# A nanobody interface with a pomegranate EF-hand protein

The target was an EF-hand domain-containing protein from pomegranate, Punica granatum.

Target sequence: MGHPKNLPESVAAAVMKKKIIKDHFRKFDQNGDGKLSLRELAMAFDRLGSTAPALRAIFAILKVDENHDGYISGHELDKLVEYVVERGYPVNDSLLN

Starting nanobody (VHH) sequence: QVQLQESGGGLVQAGGSLRLSCAASGNTSSIAGMGWYRQAPGKERELVASITVGGDTEYADSVKGRFTISRDNAKNTVYLQMNSLKPEDTAVYYCAALAVGPRGYGYNDFRAEFYWGQGTQVTVSS

Structure prediction before any mutation:
């Protein structure tokens, strides 16, 4: 099942944006263990163009970290993507690298 | 270590107000942010409001315009002013702090750790 051709254009664009953002955050998982630390989150938000990346990472952990271990991992990554979409970050060339 | 003590919960009629307090003690200089969470029976715990050490705030959509989080810098105390309360606001409210710093590792590795209060019941009757 490839791209869902019968979806409205806005839904298809939202799905693609979420995938691009998710892949962006995955790049900052330095050891590939599926966990993002506060530091890695701040670096990822800095690359997204956040003017306050450490602040954004703190809010993201407060909102998204369900098991409260100080990392974002597993399905929490999907919640992180939702948080990022709510903040309105644009998809740009830095996300595509 | 950080210790958190909530107060201010109780029973209130719909439309009423309550003010929750969360006093932090211990290694409070490590706190980067604090939040109020709530959990109704049979539901997942949800973030209601959060505030950073710098004073920036975020709110859940369901409470925007009704709840205000604030901080007394001198006392390491965070408040949640809850106005226009609704029955759906009924929950146990938990204060949490996100502490950041070395956890005995002693190096450039910043670790984030949550500390929790015991919870305070808020019940909003019709």
């Amino acid at each position: 099942m490839g791209h869902p051709k019968n979806l409205p254009e806005s839904v298809a664009a939202a799905v693609m944006k979420k995938k691009i953002i998710k892949d962006h955050f995955r790049k900052f998982d330095q050891n590939g263990d599926g966990k993002l630390s506060l530091r890695e989150l701040a670096m990822a938000f800095d690359r997204l163009g956040s003017t306050a990346p450490a602040l954004r990472a703190i809010f993201a952990i407060l909102k998204v970290d369900e098991n409260h271990d100080g990392y974002i991992s597993g399905h929490e990554l999907d919640k992180l993507v939702e948080y990022v979409v709510e903040r309105g970050y644009p998809v740009n060339d830095s996300l595509l690298n | 270590q950080v210790q958190l003590q909530e107060s201010g919960g109780g029973l209130v009629q719909a439309g009423g107000s309550l003010r929750l307090s969360c006093a932090a003690s211990g290694n409070t200089s490590s706190i980067a942010g604090m939040g109020w969470y709530r959990q109704a029976p049979g539901k997942e715990r949800e973030l209601v409001a959060s505030i950073t050490v710098g004073g920036d705030t975020e709110y859940a959509d369901s409470v925007k315009g009704r709840f205000t989080i604030s901080r007394d810098n001198a006392k390491n105390t965070v408040y949640l002013q809850m106005n226009s309360l609704k029955p759906e606001d009924t929950a146990v409210y938990y204060c949490a702090a996100l502490a950041v710093g070395p956890r005995g590792y002693g190096y450039n590795d910043f670790r984030a750790e949550f500390y929790w209060g015991q919870g305070t019941q808020v019940t909003v009757s019709s």

Numbering runs sequentially along each chain and follows no antibody scheme. No binder described here was made or assayed; structures and binding outcomes alike were computed.

The site centred on a target helix bearing the hydrophobic residues Leu55, Ile58, Phe59, Ile61 and Leu62. It also included target Arg56, Tyr83 and Arg87, a loop running from Asp65 to Tyr71, and Leu38 and Arg39 in another helix.

Each mutant was built from, and compared with, the parent sequence, meaning the best design up to that point. Swaps always refer to the binder, as do residues not labelled as the target's.

## CDR2 and the end of CDR3

With p.Thr57Trp and p.Glu58Ile, predicted affinity for the target seemed far lower. Thr57 had only grazed target Phe59, but Glu58 had formed salt bridges with target Arg56 and Arg87, rested against target Phe59 and Tyr83, and hydrogen-bonded to that tyrosine. The mutant could not be placed reliably. Isoleucine cannot replace those polar bonds, which suggested a cause, although the bulky tryptophan may have contributed.

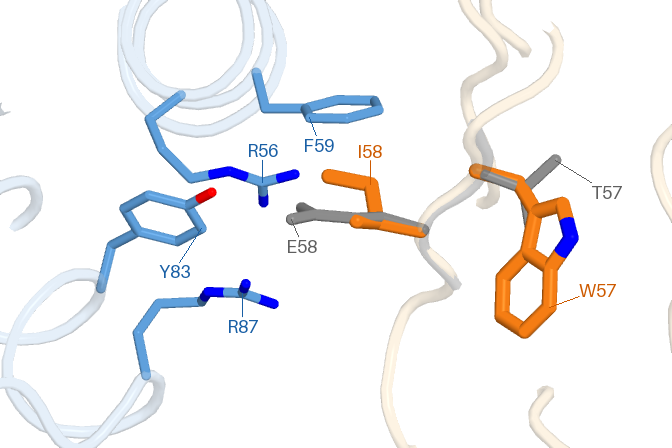
The swaps p.Glu58Ile and p.Thr57Trp, with old side chains in gray, new ones in orange, and target Arg56, Phe59, Tyr83 and Arg87 in blue. Each close-up shows one of several predicted models, with close polar atoms joined by dashes; a bond that most other predictions lack is treated as absent in the text.

Carrying p.Ser50Asn, p.Glu58Asp, p.Phe110Asn and p.Phe114Leu, the binder was expected to attach far less firmly. Ser50 had lain against target Phe59 and Leu62, and Phe114 against target Ile61, Leu62, Asp65 and His68, while Phe110 had skimmed target Arg39. No dependable complex emerged. Aspartate keeps glutamate's charge with less reach, and leucine offers less surface than phenylalanine, but no swap could be blamed individually.

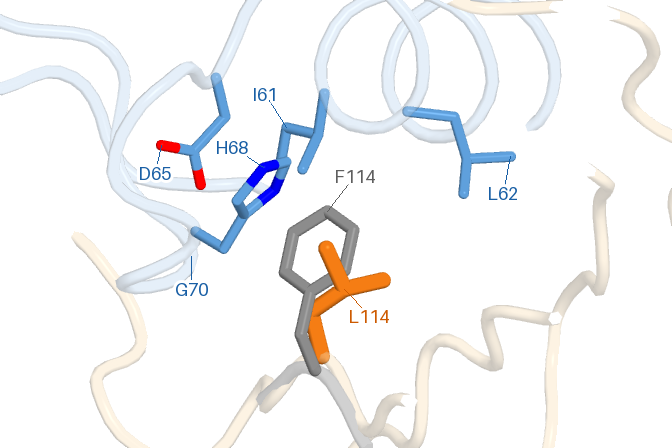
The swap p.Phe114Leu, laid onto the parent's pose, with target Ile61, Leu62, Asp65 and His68.

For p.Phe114Trp alone, predicted affinity was classed as improved. Tryptophan kept the packing against target Ile61, Leu62, Asp65 and His68 and added a hydrogen bond to Asp65. Its broad ring and NH donor probably suited this border between hydrophobic helix and polar loop. Although Arg111 lost its hydrogen bond to target Tyr71, the mutant became the parent sequence.

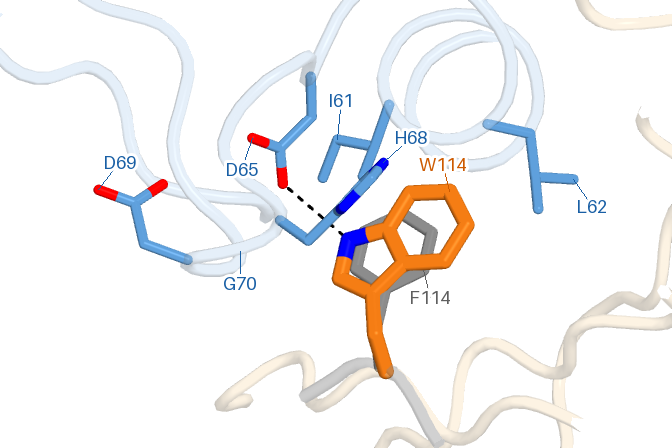
The swap p.Phe114Trp among target Ile61, Leu62, Asp65 and His68.

Together, p.Asp56Phe and p.Trp114Thr appeared to leave computed affinity much lower. Asp56 had leaned on target Leu55 and Phe59, and the mutant had no trustworthy pose to show what phenylalanine did there. Threonine was probably too small to cover target Ile61 and Leu62 while reaching target Asp65, though the effects of the swaps were not separated.

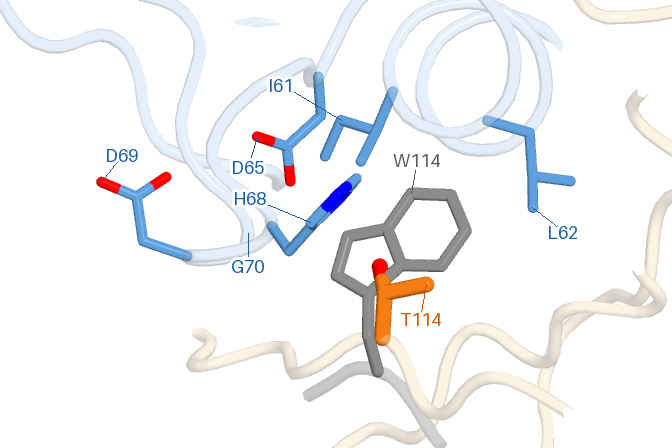
The swap p.Trp114Thr beside target Ile61, Leu62, Asp65 and His68.

## CDR1 and the neighbouring loops

With p.Gly33Ile and p.Asn108His, the binder was predicted to hold the target far less firmly. Gly33 had made slight contact with target Ile58 and Leu62, and Asn108 with target Arg39. Such faint contacts did not explain the drop, and the new binding geometry was uncertain. Possibly a branched side chain at position 33 crowded the helix or distorted CDR1.

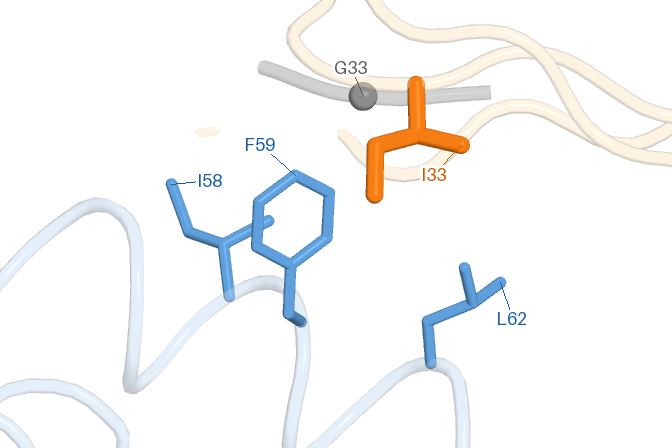
The swap p.Gly33Ile with target Ile58, Phe59 and Leu62.

Modelled affinity for the combination of p.Asp56Glu, p.Thr57Asn, p.Leu98Gly and p.Trp114Phe was severely compromised. Glycine removed the side chain with which Leu98 had met target Ile61 and Leu62, and phenylalanine lacked tryptophan's donor for target Asp65. These losses were plausible causes, but no reliable pose was found, and the CDR2 swaps near target Phe59 could also have mattered.

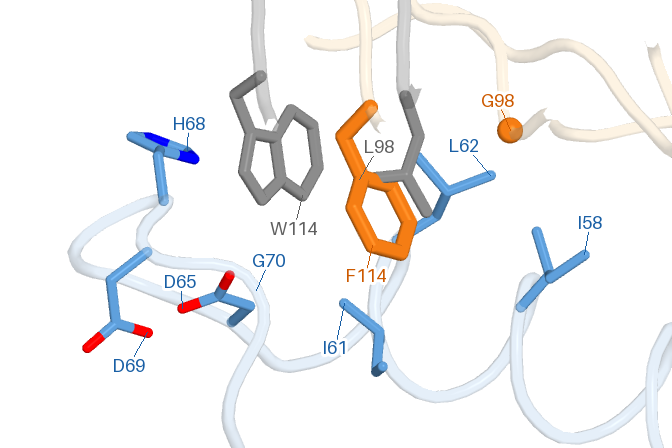
The swaps p.Trp114Phe and p.Leu98Gly with target Ile58, Ile61, Leu62, Asp65 and His68.

It seemed that p.Met34Ser and p.Tyr107Ser left predicted affinity higher. Position 34 only brushed target Leu62 before and after, and position 107 had no lasting contact in either form. The contacts therefore did not explain the gain, which may have come from loop conformation. Both serines entered the parent sequence.

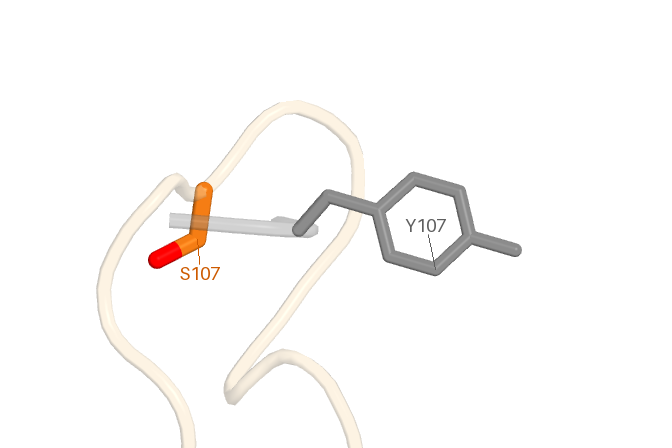
The swap p.Tyr107Ser, with the old binder laid onto the new pose and no target residue near enough to draw.

## CDR2 and the surface around target Phe59

Bearing p.Ser50Gly, p.Asp56Ile, p.Val100Tyr and p.Asp109Asn, the binder was expected to attach much more weakly. Ile56 preserved packing with target Leu55 and Phe59, as did Tyr100 with target Leu38, but Gly50 scarcely reached target Phe59, on which serine had rested. Position 109 stayed peripheral, and Arg111 gained packing against target Tyr71. Thinner coverage of the target's phenylalanine may have contributed, though the contacts accounted poorly for so large a fall.

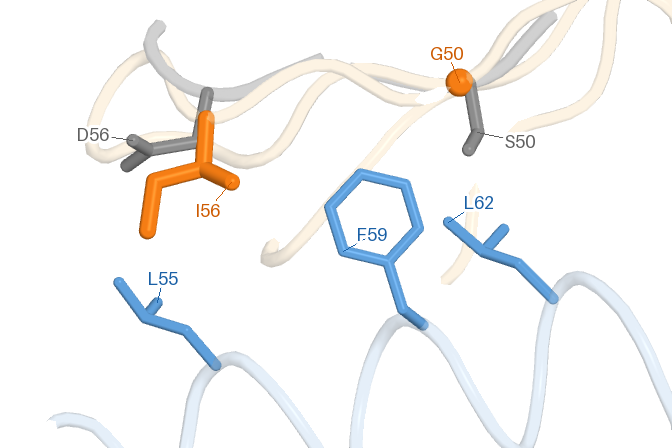
The swaps p.Asp56Ile and p.Ser50Gly with target Leu55, Phe59 and Leu62.

For p.Thr52Ala, p.Glu58Arg, p.Phe110Leu and p.Ala112Gly, computed affinity was classed as greatly compromised. Arg58 still hydrogen-bonded to target Tyr83, but put positive charge beside target Arg56 and Arg87 where salt bridges had been. Ala52 lost contact with target Leu55, and Gly112 lost a light touch on target Ile61.

There were also new contacts: Leu110 made a backbone-to-backbone hydrogen bond with target Leu38 and lay against target Arg39, while Asp109 and Arg111 engaged target Tyr71. Charge repulsion plausibly outweighed these, although it was not examined alone.

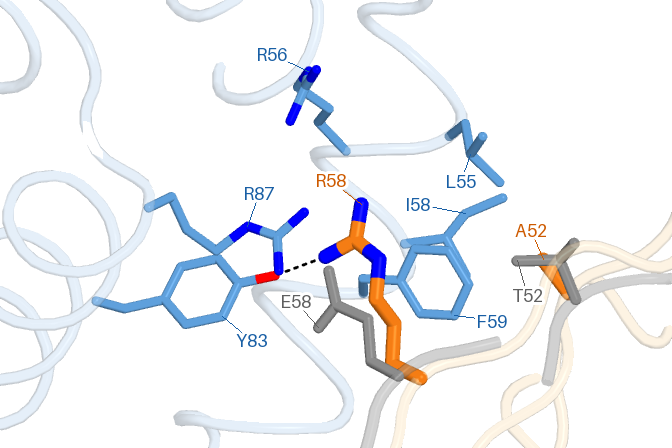
The swaps p.Glu58Arg and p.Thr52Ala with target Leu55, Arg56, Phe59, Tyr83 and Arg87.

The single swap p.Gly55Ser seemed to leave predicted affinity about where it was. Neither residue made sustained contact with the target, so the added hydroxyl apparently had no partner there. The parent sequence kept glycine.

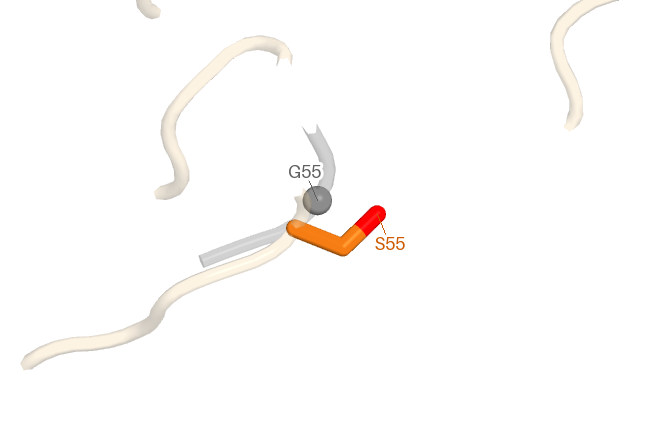
The swap p.Gly55Ser, with no target residue close enough to be shown.

## The edge near target Leu38 and Arg39

Carrying p.Asn108Gln, the binder was predicted to attach with roughly equal firmness. A glancing contact with target Arg39 became a hydrogen bond involving the backbone. At an interface edge, such a bond may merely replace one made with water. The swap was not retained.

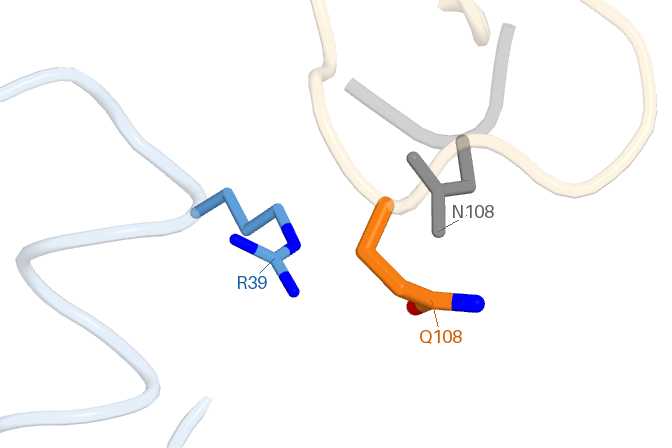
The swap p.Asn108Gln beside target Arg39.

Modelled affinity for p.Ala32Ile was essentially unaltered. Alanine and isoleucine both sat against target Ile58, and the larger CDR1 side chain found no further packing partner. Extra bulk seemed tolerated but unrewarded, and alanine stayed.

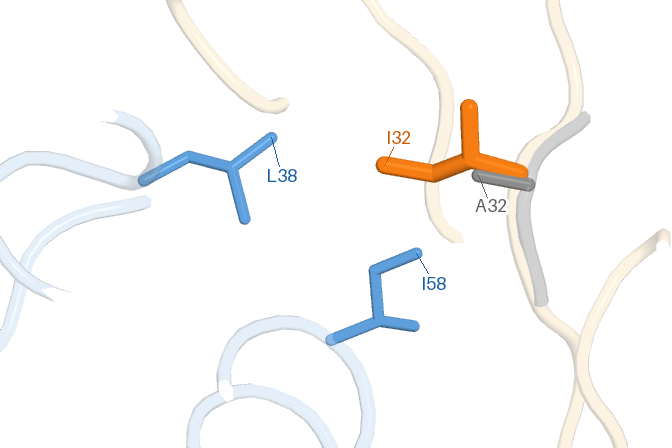
The swap p.Ala32Ile with target Leu38 and Ile58.

Taken together, p.Thr57Glu, p.Asn108Pro, p.Arg111Ile and p.Ala112Val appeared to leave predicted affinity higher. Ala112 had only skirted target Ile61, Asp69 and Gly70, whereas valine settled against target Leu38 and Gly70. Positions 57 and 108 still grazed target Phe59 and Arg39 respectively, and position 111 remained without a stable partner. Elsewhere, Thr52 and Asp56 lost their packing with target Leu55, and Thr52 gained target Ile58.

Better hydrophobic filling by valine was one reasonable explanation, and stiffening of CDR3 by proline another, but neither was isolated. All four swaps passed into the parent sequence.

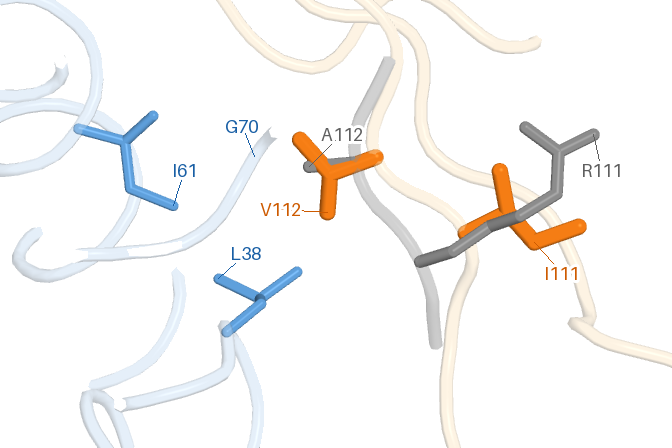
The swaps p.Ala112Val and p.Arg111Ile with target Leu38, Ile61 and Gly70.

## Along the central target helix

With p.Ser50Asn alone, the binder was expected to attach far less firmly. Serine had nestled against target Phe59, and the mutant could not be positioned with confidence. Here one swap was sufficient, perhaps because a larger polar amide fitted badly against the ring. Asparagine and glycine had each appeared here in earlier unfavourable combinations, consistent with a narrow preference for serine's size.

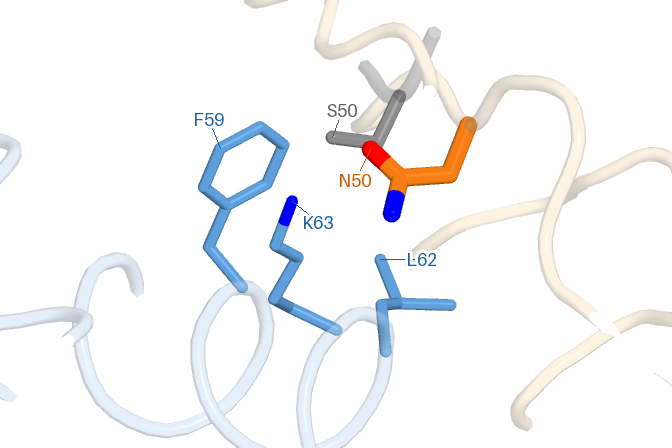
The swap p.Ser50Asn with target Phe59, Leu62 and Lys63.

For p.Gly54Glu, p.Glu57Asp, p.Glu58Leu and p.Asp109Ser, predicted affinity was heavily compromised. Gly54, Glu57 and Asp109 had made only marginal contacts, with target Leu55, Phe59 and Arg39 respectively. No convincing pose was obtained. Leucine could not form the salt bridges to target Arg56 and Arg87, so suspicion again fell on position 58, though replacing glycine might also have strained CDR2.

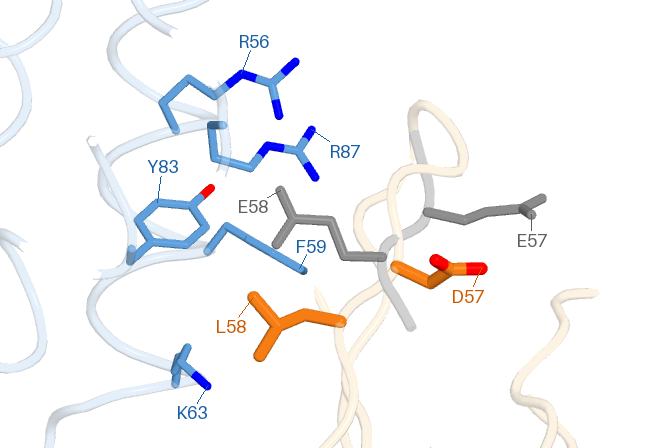
The swaps p.Glu58Leu and p.Glu57Asp with target Arg56, Phe59, Tyr83 and Arg87.

It seemed that p.Asp56Val and p.Trp114Thr left computed affinity far lower. Asp56 had rested on target Phe59, while Trp114 had spanned the target's helix and loop and bonded to its Asp65. The mutant's placement was unresolved. Thr114 had now fared badly alongside two different residues at position 56, which pointed to the missing ring, although both mutants had also lost Asp56.

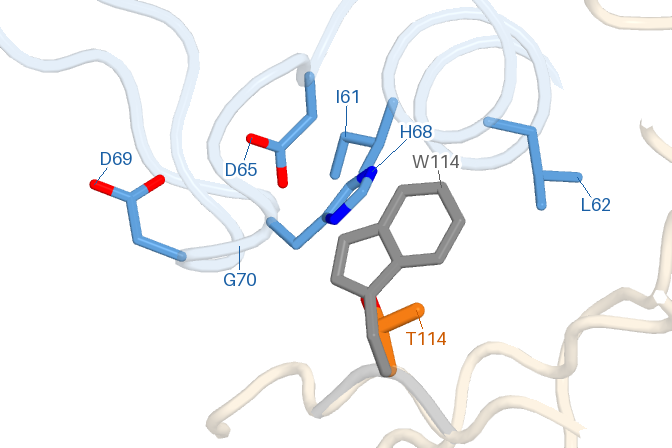
The swap p.Trp114Thr, laid onto the parent's pose, with target Ile61, Leu62, Asp65 and His68.

## The interface as a whole

The best design carried p.Met34Ser, p.Thr57Glu, p.Tyr107Ser, p.Asn108Pro, p.Arg111Ile, p.Ala112Val and p.Phe114Trp. Its predicted binding was far better than that of the starting nanobody, and its interface was modelled with moderate confidence.

Final sequence: QVQLQESGGGLVQAGGSLRLSCAASGNTSSIAGSGWYRQAPGKERELVASITVGGDEEYADSVKGRFTISRDNAKNTVYLQMNSLKPEDTAVYYCAALAVGPRGYGSPDFIVEWYWGQGTQVTVSS

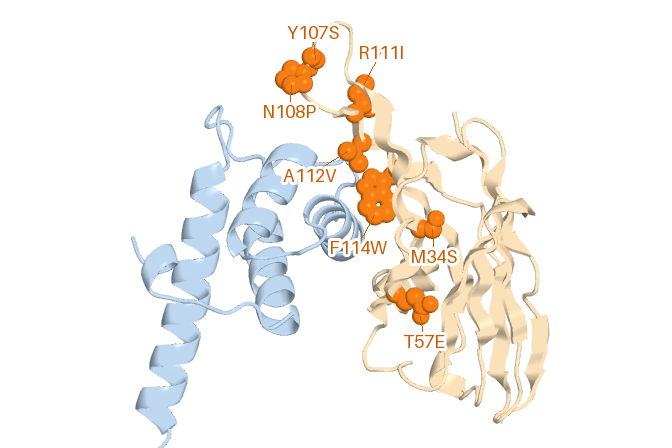
The final complex, with the target in pale blue, the binder in pale orange, and side chains that differ from the start as orange spheres.

The predictions favoured close coverage of the target's hydrophobic helix, with matched polar groups at its borders. Tryptophan at 114, packing across helix and loop and bonding to target Asp65, gave the only gain traced to a single swap. Glutamate at 58 appeared to supply the charge and reach for target Arg56 and Arg87, and serine at 50 suited target Phe59.

Around these, Ala32, Thr52, Asp56 and Leu98 covered the helix, supported by framework Tyr37 and Leu47, while Trp116 met target His68. Hydrophobic Val100, Phe110 and Val112 gathered at target Leu38, and Arg103 hydrogen-bonded to target Tyr71. Extra bulk at 32 or a peripheral hydrogen bond at 108 brought no clear predicted benefit.

The predictions most directly disfavoured asparagine at 50. On the less certain evidence of combined swaps, they also argued against shortening, neutralising or reversing the charged side chain at 58, shrinking those at 98 or 114, replacing Asp56, and adding bulk at Gly33.